# Mutating a minibinder against a Bacillales DNA-entry nuclease

The starting design was a helical, 66-residue minibinder that sat mainly against a helical patch of a DNA-entry nuclease from Bacillales. All structures and binding effects here came from computation, not measurement.

Target, possibly one domain of the protein: MDLKGILSSPQVSSTSYDKVIYFQADRYPKTAAHIEYAIDKGKSAICTIDCDGAEENRSQSLKGIPTKKGYDRDEYPMAFCDEGGTDVDIEYVKPADNRGAGSWISHQVNDFPDGTKILIQVK

Starting binder: LDGLSVEEIRATILVYEEARGMDVEQFALETEGMSDDDWRELFEVYRRQDPELLRAAYEEARRRAR

A model of the two together, with the target as the first chain:
Amino acid sequence: MDLKGILSSPQVSSTSYDKVIYFQADRYPKTAAHIEYAIDKGKSAICTIDCDGAEENRSQSLKGIPTKKGYDRDEYPMAFCDEGGTDVDIEYVKPADNRGAGSWISHQVNDFPDGTKILIQVK
Amino acid sequence: LDGLSVEEIRATILVYEEARGMDVEQFALETEGMSDDDWRELFEVYRRQDPELLRAAYEEARRRAR
């Protein structure tokens, strides 16, 4: 990673990810805290969109995780990411925070094709 | 969209989620434990995010209720 004299070379940061999403911690503080925690524990900050795999990923990630009345079981990496499924982090989050966060993310990525690599940064 | 009952809110959110590609059957299972206050809080979040889509979802939910 040499920035001097090579900055004009073909080292393109977009090859590690295609898009960046700045997740709004002030709007969805509980989901944001979960995302930060999961990344700190070694989960991927990259989401490779795989909408076809989302249902199977959710089934695998929530297997054996009990429901908690009045809470969502938040998954990170998310189910629509190729990085999701088995061995994700699960946190109980109130529905307005968690579903609001999910809806917001969906609006950000809705037009991206499967295979798009999204870097998730909490702001 | 003021003055909706929780039943109207749930029906509206179901259509809203469907329009976003959510599996409606799975959504119903996942939301079983939500309180009336949870539904109202979620409705307000969605209203902030996309009020026009939420209104369209409401009109469609009413149409389905016939």

The binder's third helix supplied most of the interface. Its E41, L42 and V45 gathered around target A96, while its Q49 hydrogen-bonded to target Y28, S103 and the G100 backbone. From the first helix, R20 reached target S103, and from the second, E30 formed salt bridges with target R58 and R99.

## D23→I and Y46→Q

Loop residue D23 had no steady partner, while Y46, on helix 3, lay against target R99 and S103. With these mutations, predicted affinity slipped, and no reliable pose emerged. Losing the aromatic ring may have mattered, but neither change was tested alone.

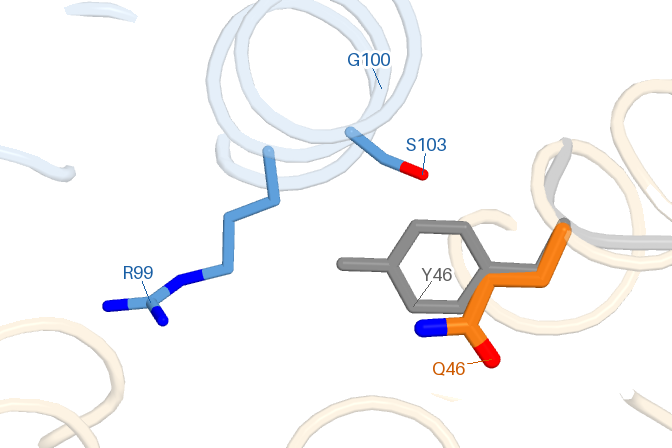
Y46→Q overlaid on the earlier pose near target R99 and S103, with the old side chain gray, the new one orange and target residues blue. Dashes in these pictures mark polar contacts in a single prediction; the description keeps to bonds found in a majority of the models.

## D23→N and V45→Y

D23 was again changed, along with V45, which touched target A96. This variant was a drop, predicted to bind worse. Its placement was uncertain, so crowding by the larger tyrosine is only a guess.

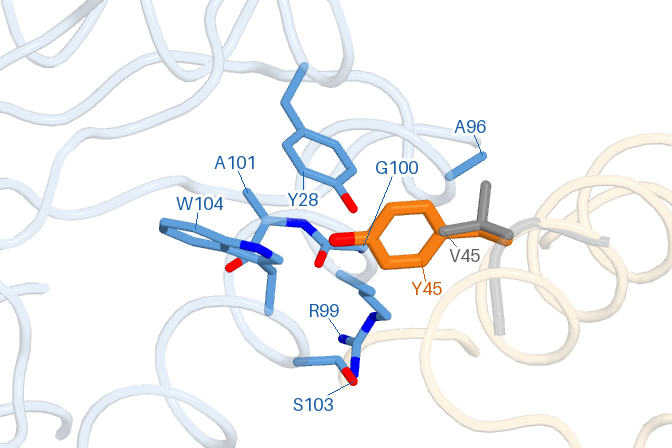
V45→Y on the earlier pose, near target Y28, A96 and G100.

## D38→L and R48→M

On helix 3, D38 paired with target K94, and R48 sat near the like-charged target R27. Introducing both mutations gave looser predicted binding and no dependable pose. Losing the salt bridge may have outweighed any relief from repulsion.

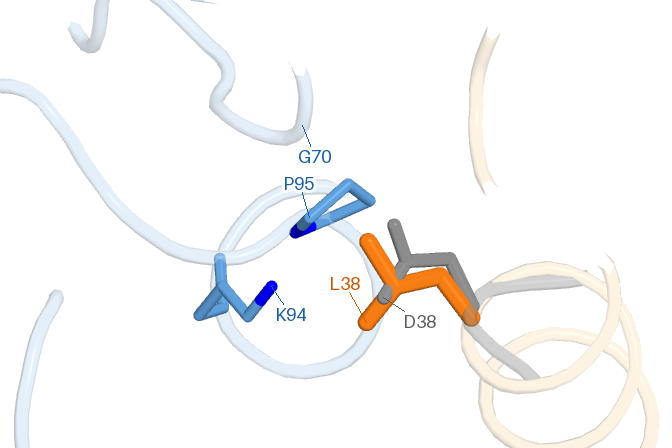
D38→L on the earlier pose, near target K94 and P95.

## E30→Y

E30 bridged target R58 and R99. Where tyrosine replaced it, computed affinity fell. The binder could not be placed confidently, but a neutral ring would plausibly suit those arginines less than a carboxylate.

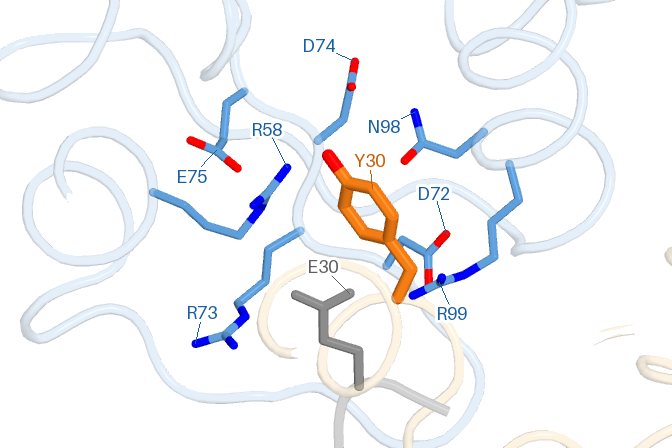
E30→Y on the earlier pose, near target R58, R73 and R99.

## R20→D

R20 rested on target S103 and hydrogen-bonded to it. The aspartate variant was dropped for weaker predicted binding. Its pose was unresolved; perhaps the short acid could not match arginine's reach.

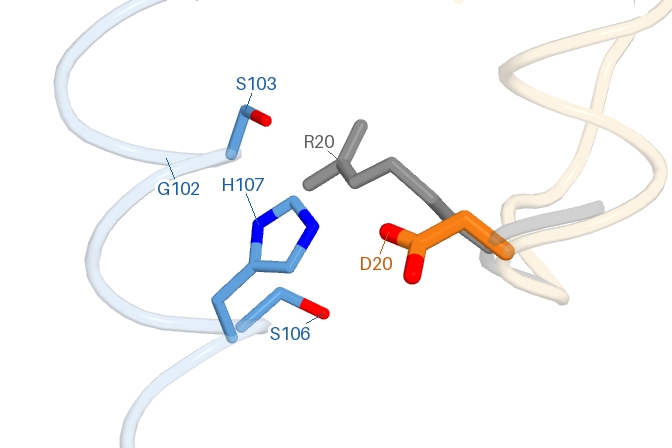
R20→D on the earlier pose, near target S103 and H107.

## G33→Q

G33, on helix 2, grazed target K69 and G70. Introducing glutamine loosened modelled binding and left the docking uncertain. There may have been little room for a side chain beside that target loop.

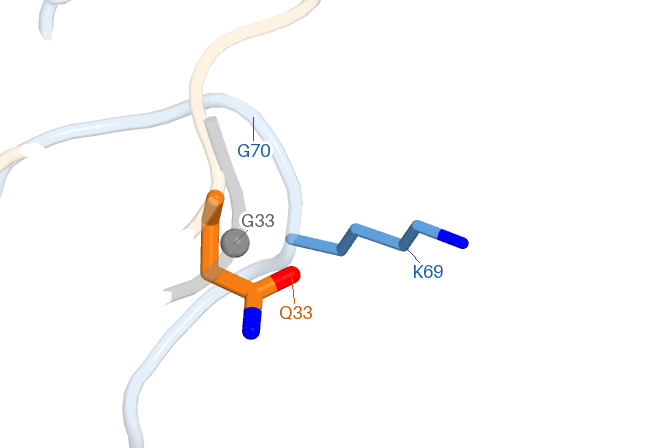
G33→Q beside target K69 and G70.

## E30→D and D50→P

E30 paired with target R58 and R99, and loop residue D50 hydrogen-bonded to target H107. With both mutated, predicted affinity declined, without a trustworthy pose. Aspartate has less reach and proline lacks a hydrogen-bonding side chain, so either could have contributed.

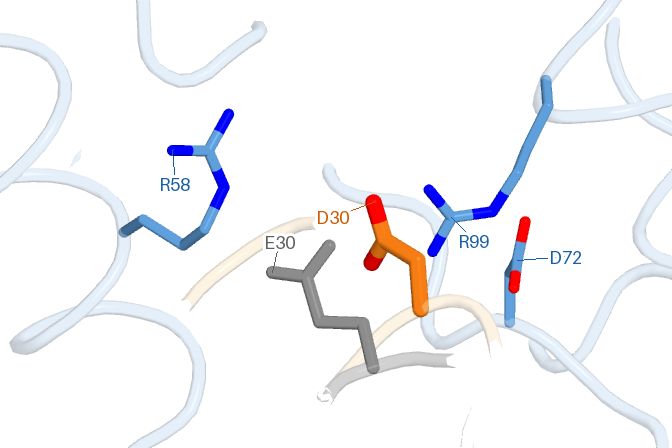
E30→D on the earlier pose, near target R58, D72 and R99.

## R20→Y

Tyrosine replaced the arginine that contacted target S103. The variant was a drop, expected to bind worse. No clear pose was available to explain why.

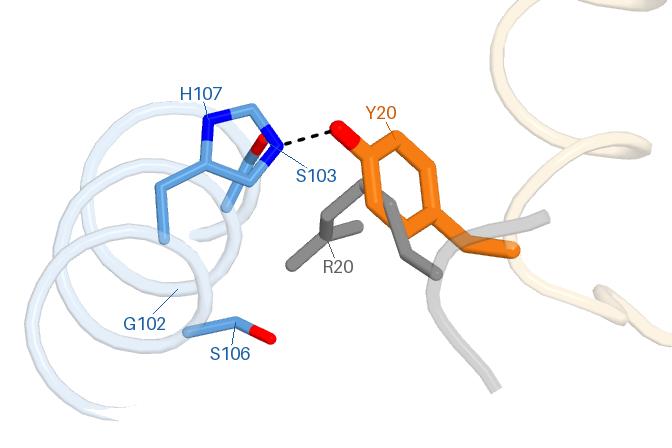
R20→Y beside target S103, S106 and H107.

## D38→L and Y46→W

D38 held target K94, and Y46 leaned on target R99 and S103. Introducing this pair weakened predicted binding, and the geometry was uncertain. The missing charge or the bulkier ring could have been responsible.

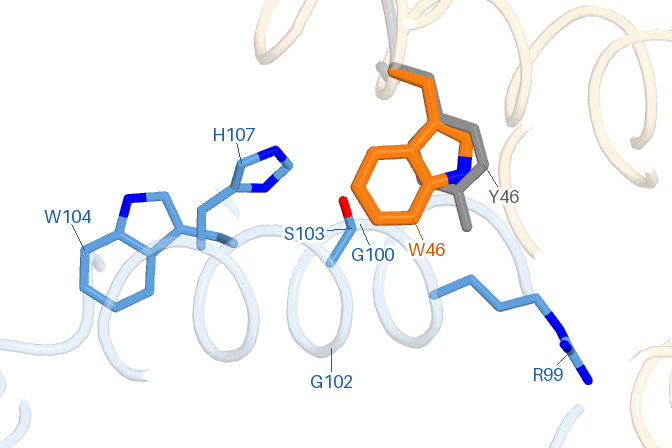
Y46→W on the earlier pose, near target R99, S103 and W104.

## E41→Y and Y46→Q

E41 touched target A96, while Y46 covered target R99 and S103. Where both were changed, computed affinity slipped. No convincing pose emerged to separate their effects, and the start remained the best design so far.

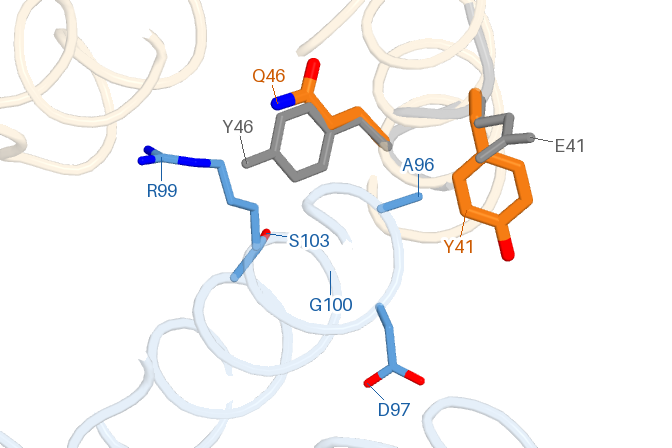
E41→Y and Y46→Q on the earlier pose, near target A96, R99 and S103.

## F27→D

The binder's loop residue F27 lay against target R99. This variant was a keeper, predicted to bind better, and became the best design so far.

D27 still touched target R99 and added a backbone hydrogen bond to it, while binder Q26 settled against target R58. An acid probably suited this arginine-rich patch, despite nearby target D72. There were losses too: E30's salt bridge to target R99, Y46's contact with target S103 and D50's hydrogen bond to target H107.

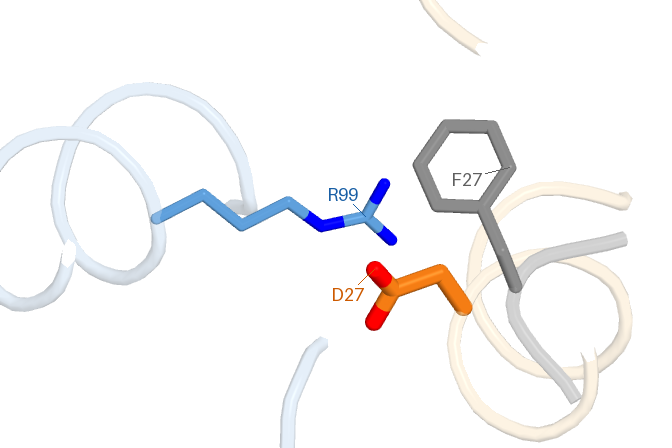
F27→D beside target R99, with the old binder laid onto the new pose.

## D23→N and L29→E

D23 now brushed target R58, and L29, on helix 2, had no consistent contact. Introducing both mutations gave much tighter predicted binding, and both were carried forward.

E29 hydrogen-bonded to target T67, while N23 had no steady partner. Binder D27 shifted its packing from target R99 to T67, and binder T31 gained a hydrogen bond to target R99. Meanwhile, E17 lost a salt bridge to that arginine, and R20 stopped packing against target S103. The new polar contacts may have helped, but the credit belongs to the pair.

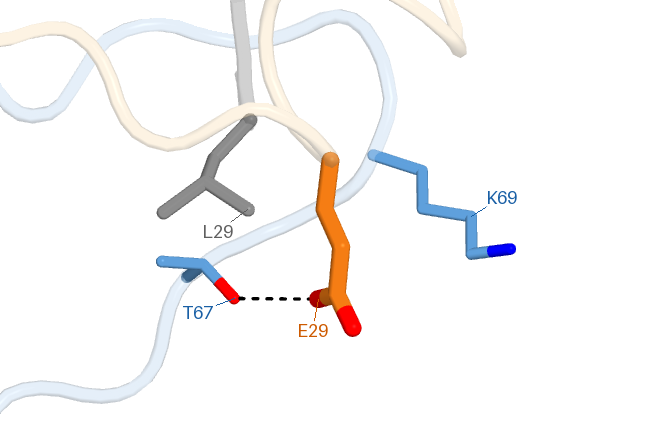
L29→E beside target T67 and K69.

## E30→D

By now E30 lay against target T67 and Y71, made a backbone hydrogen bond with target G70 and paired with target R73, close to D72. Where it was shortened to aspartate, predicted affinity climbed, giving a new best design so far.

D30 kept the salt bridge and hydrogen-bonded to the target R73 backbone, though target D72 remained close. Binder V24 reached target F80, and the backbones of binder E25 and G33 bonded to target R58 and G70, respectively. Binder D27 and E29 lost contacts with target T67, as did R20 its hydrogen bond to target H107. The shorter acid apparently fitted better here. Its earlier loss had come with D50→P and different neighbours.

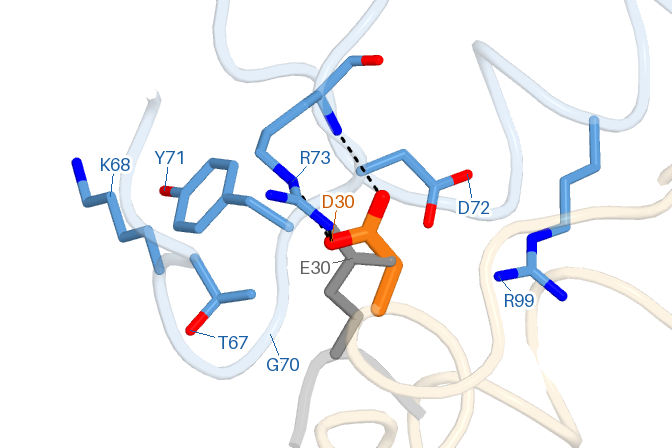
E30→D among target T67, G70, D72 and R73.

## T31→S

T31, on helix 2, hydrogen-bonded to target R99. The serine variant brought no real predicted gain or loss, so threonine stayed. Serine kept the bond, suggesting that threonine's methyl group mattered little.

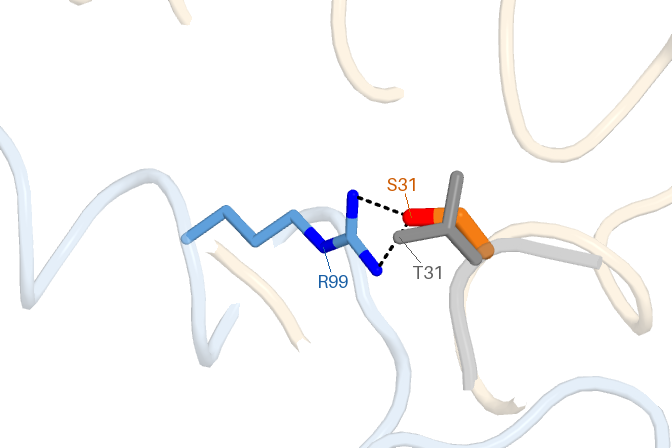
T31→S beside target R99.

## G21→L and Q26→D

In the binder's loop, G21 skimmed target S106 and N110, and Q26 rested on target R99. Introducing these mutations gave far looser predicted binding.

D26 formed a salt bridge with target R58, but L21 found no steady partner. Binder V24 left target F80, E25 lost its backbone bond to target R58, and D30 no longer packed against target D72. Either mutation may have distorted the loop at a cost the new salt bridge could not repay.

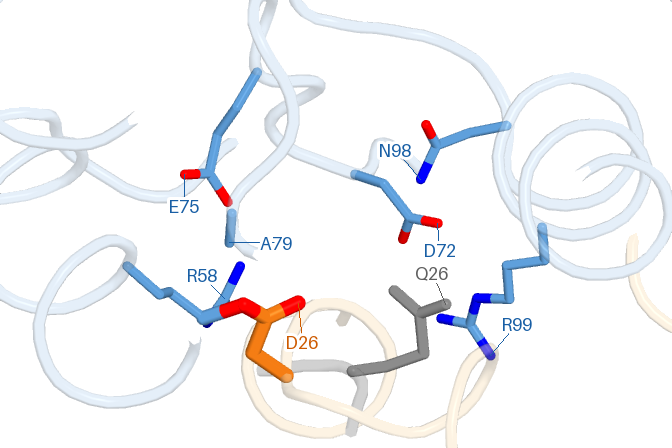
Q26→D near target R58 and R99.

## D38→Q and E41→L

D38 paired with target K94, and E41 touched target A96. With both acids replaced, computed affinity fell sharply. The binder adopted a different pose, with Q38 against target P66 and L41 just grazing target G64. One or both acids had probably helped position helix 3.

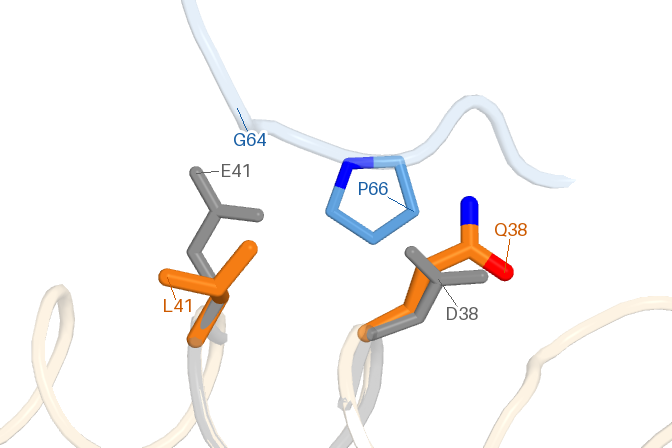
D38→Q and E41→L near target G64 and P66, with the old binder laid onto the new pose.

## R20→L and Y46→V

R20 hydrogen-bonded to target S103 and lay against H107. Y46 touched target R99 and S103 and bonded to the R99 backbone. This variant was a keeper, predicted to bind better, and both mutations stayed.

L20 covered target S103 and H107, while V46 hardly reached S103. Binder M22, M34 and D38 gained packing against target G102, R99 and P95, respectively, although binder V24 left target F80 and V45 left target A96. The smaller side chains may have let their neighbours settle closer, but neither was tested alone.

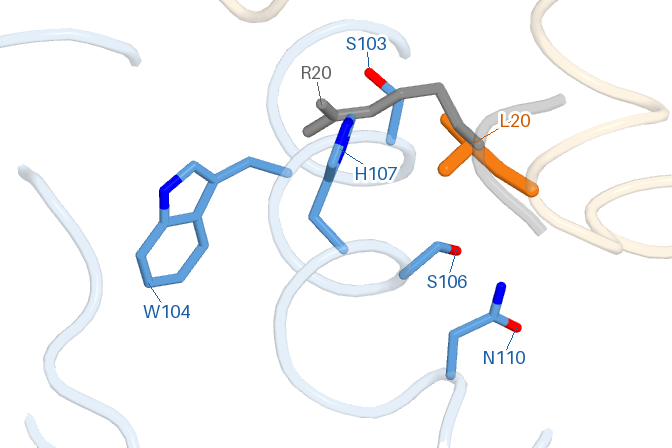
R20→L beside target S103 and H107.

## L20→H and D38→R

L20 sat on target S103 and H107, while D38 engaged target K94 and P95. Introducing this pair made predicted binding much looser, with no credible pose. Arginine facing the target's lysine was a plausible liability, though histidine may also have hurt.

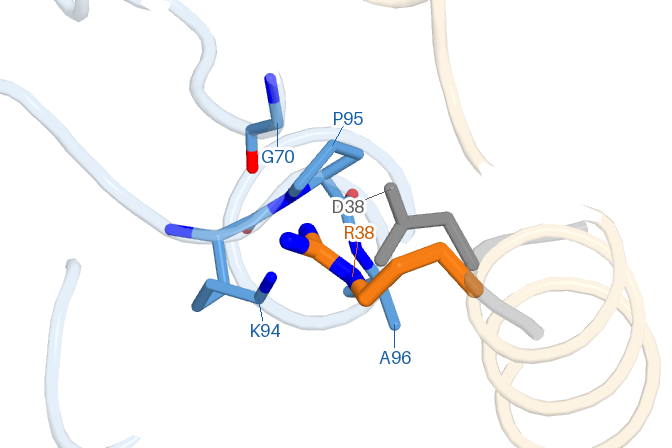
D38→R on the earlier pose, near target K94 and P95.

## L20→R and D27→L

L20 covered target S103 and H107, and D27 now touched target L62 and paired with target R73. Where both were replaced, modelled affinity plunged, and the placement became unreliable. Losing the salt bridge or the leucine packing could explain it.

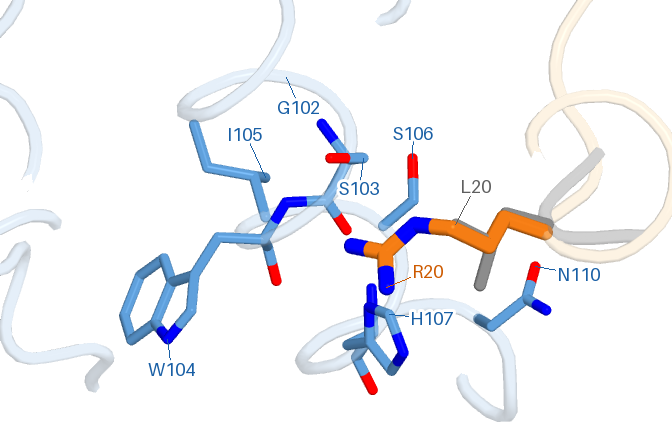
L20→R on the earlier pose, near target S103, S106 and H107.

## The resulting design and what this target wants

The best design overall carried R20→L, D23→N, F27→D, L29→E, E30→D and Y46→V. It had a confidently modelled interface and was predicted to bind far better than the start.

Final binder: LDGLSVEEIRATILVYEEALGMNVEQDAEDTEGMSDDDWRELFEVVRRQDPELLRAAYEEARRRAR

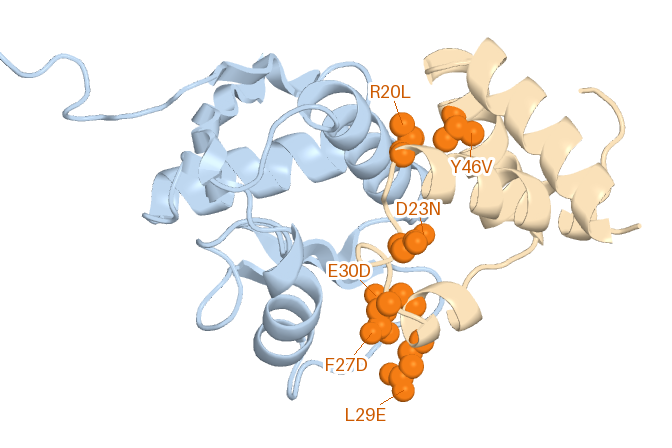
The final complex, with the target pale blue, the binder pale orange and side chains that differ from the start as orange spheres.

The predictions favor acids facing the target's basic residues: aspartates at binder positions 27 and 30 for target R73, and at 38 for target K94. They also favor glutamate at 29 beside target T67 and leucine at 20 against target S103 and H107, though these were gains only alongside N23 and V46, respectively. Either threonine or serine at 31 served target R99.

Binder M34, E41 and L42 supplied packing across target P95, A96 and R99, while binder Q49 and D50 provided hydrogen bonds around target Y28, S103 and H107. Those roles rest on modelled contacts, since none of these residues was mutated alone.

The predictions argue against glutamine in place of G33, tyrosine at 30, and aspartate or tyrosine at 20. Every variant that removed D38 also fared worse, although each carried a second mutation.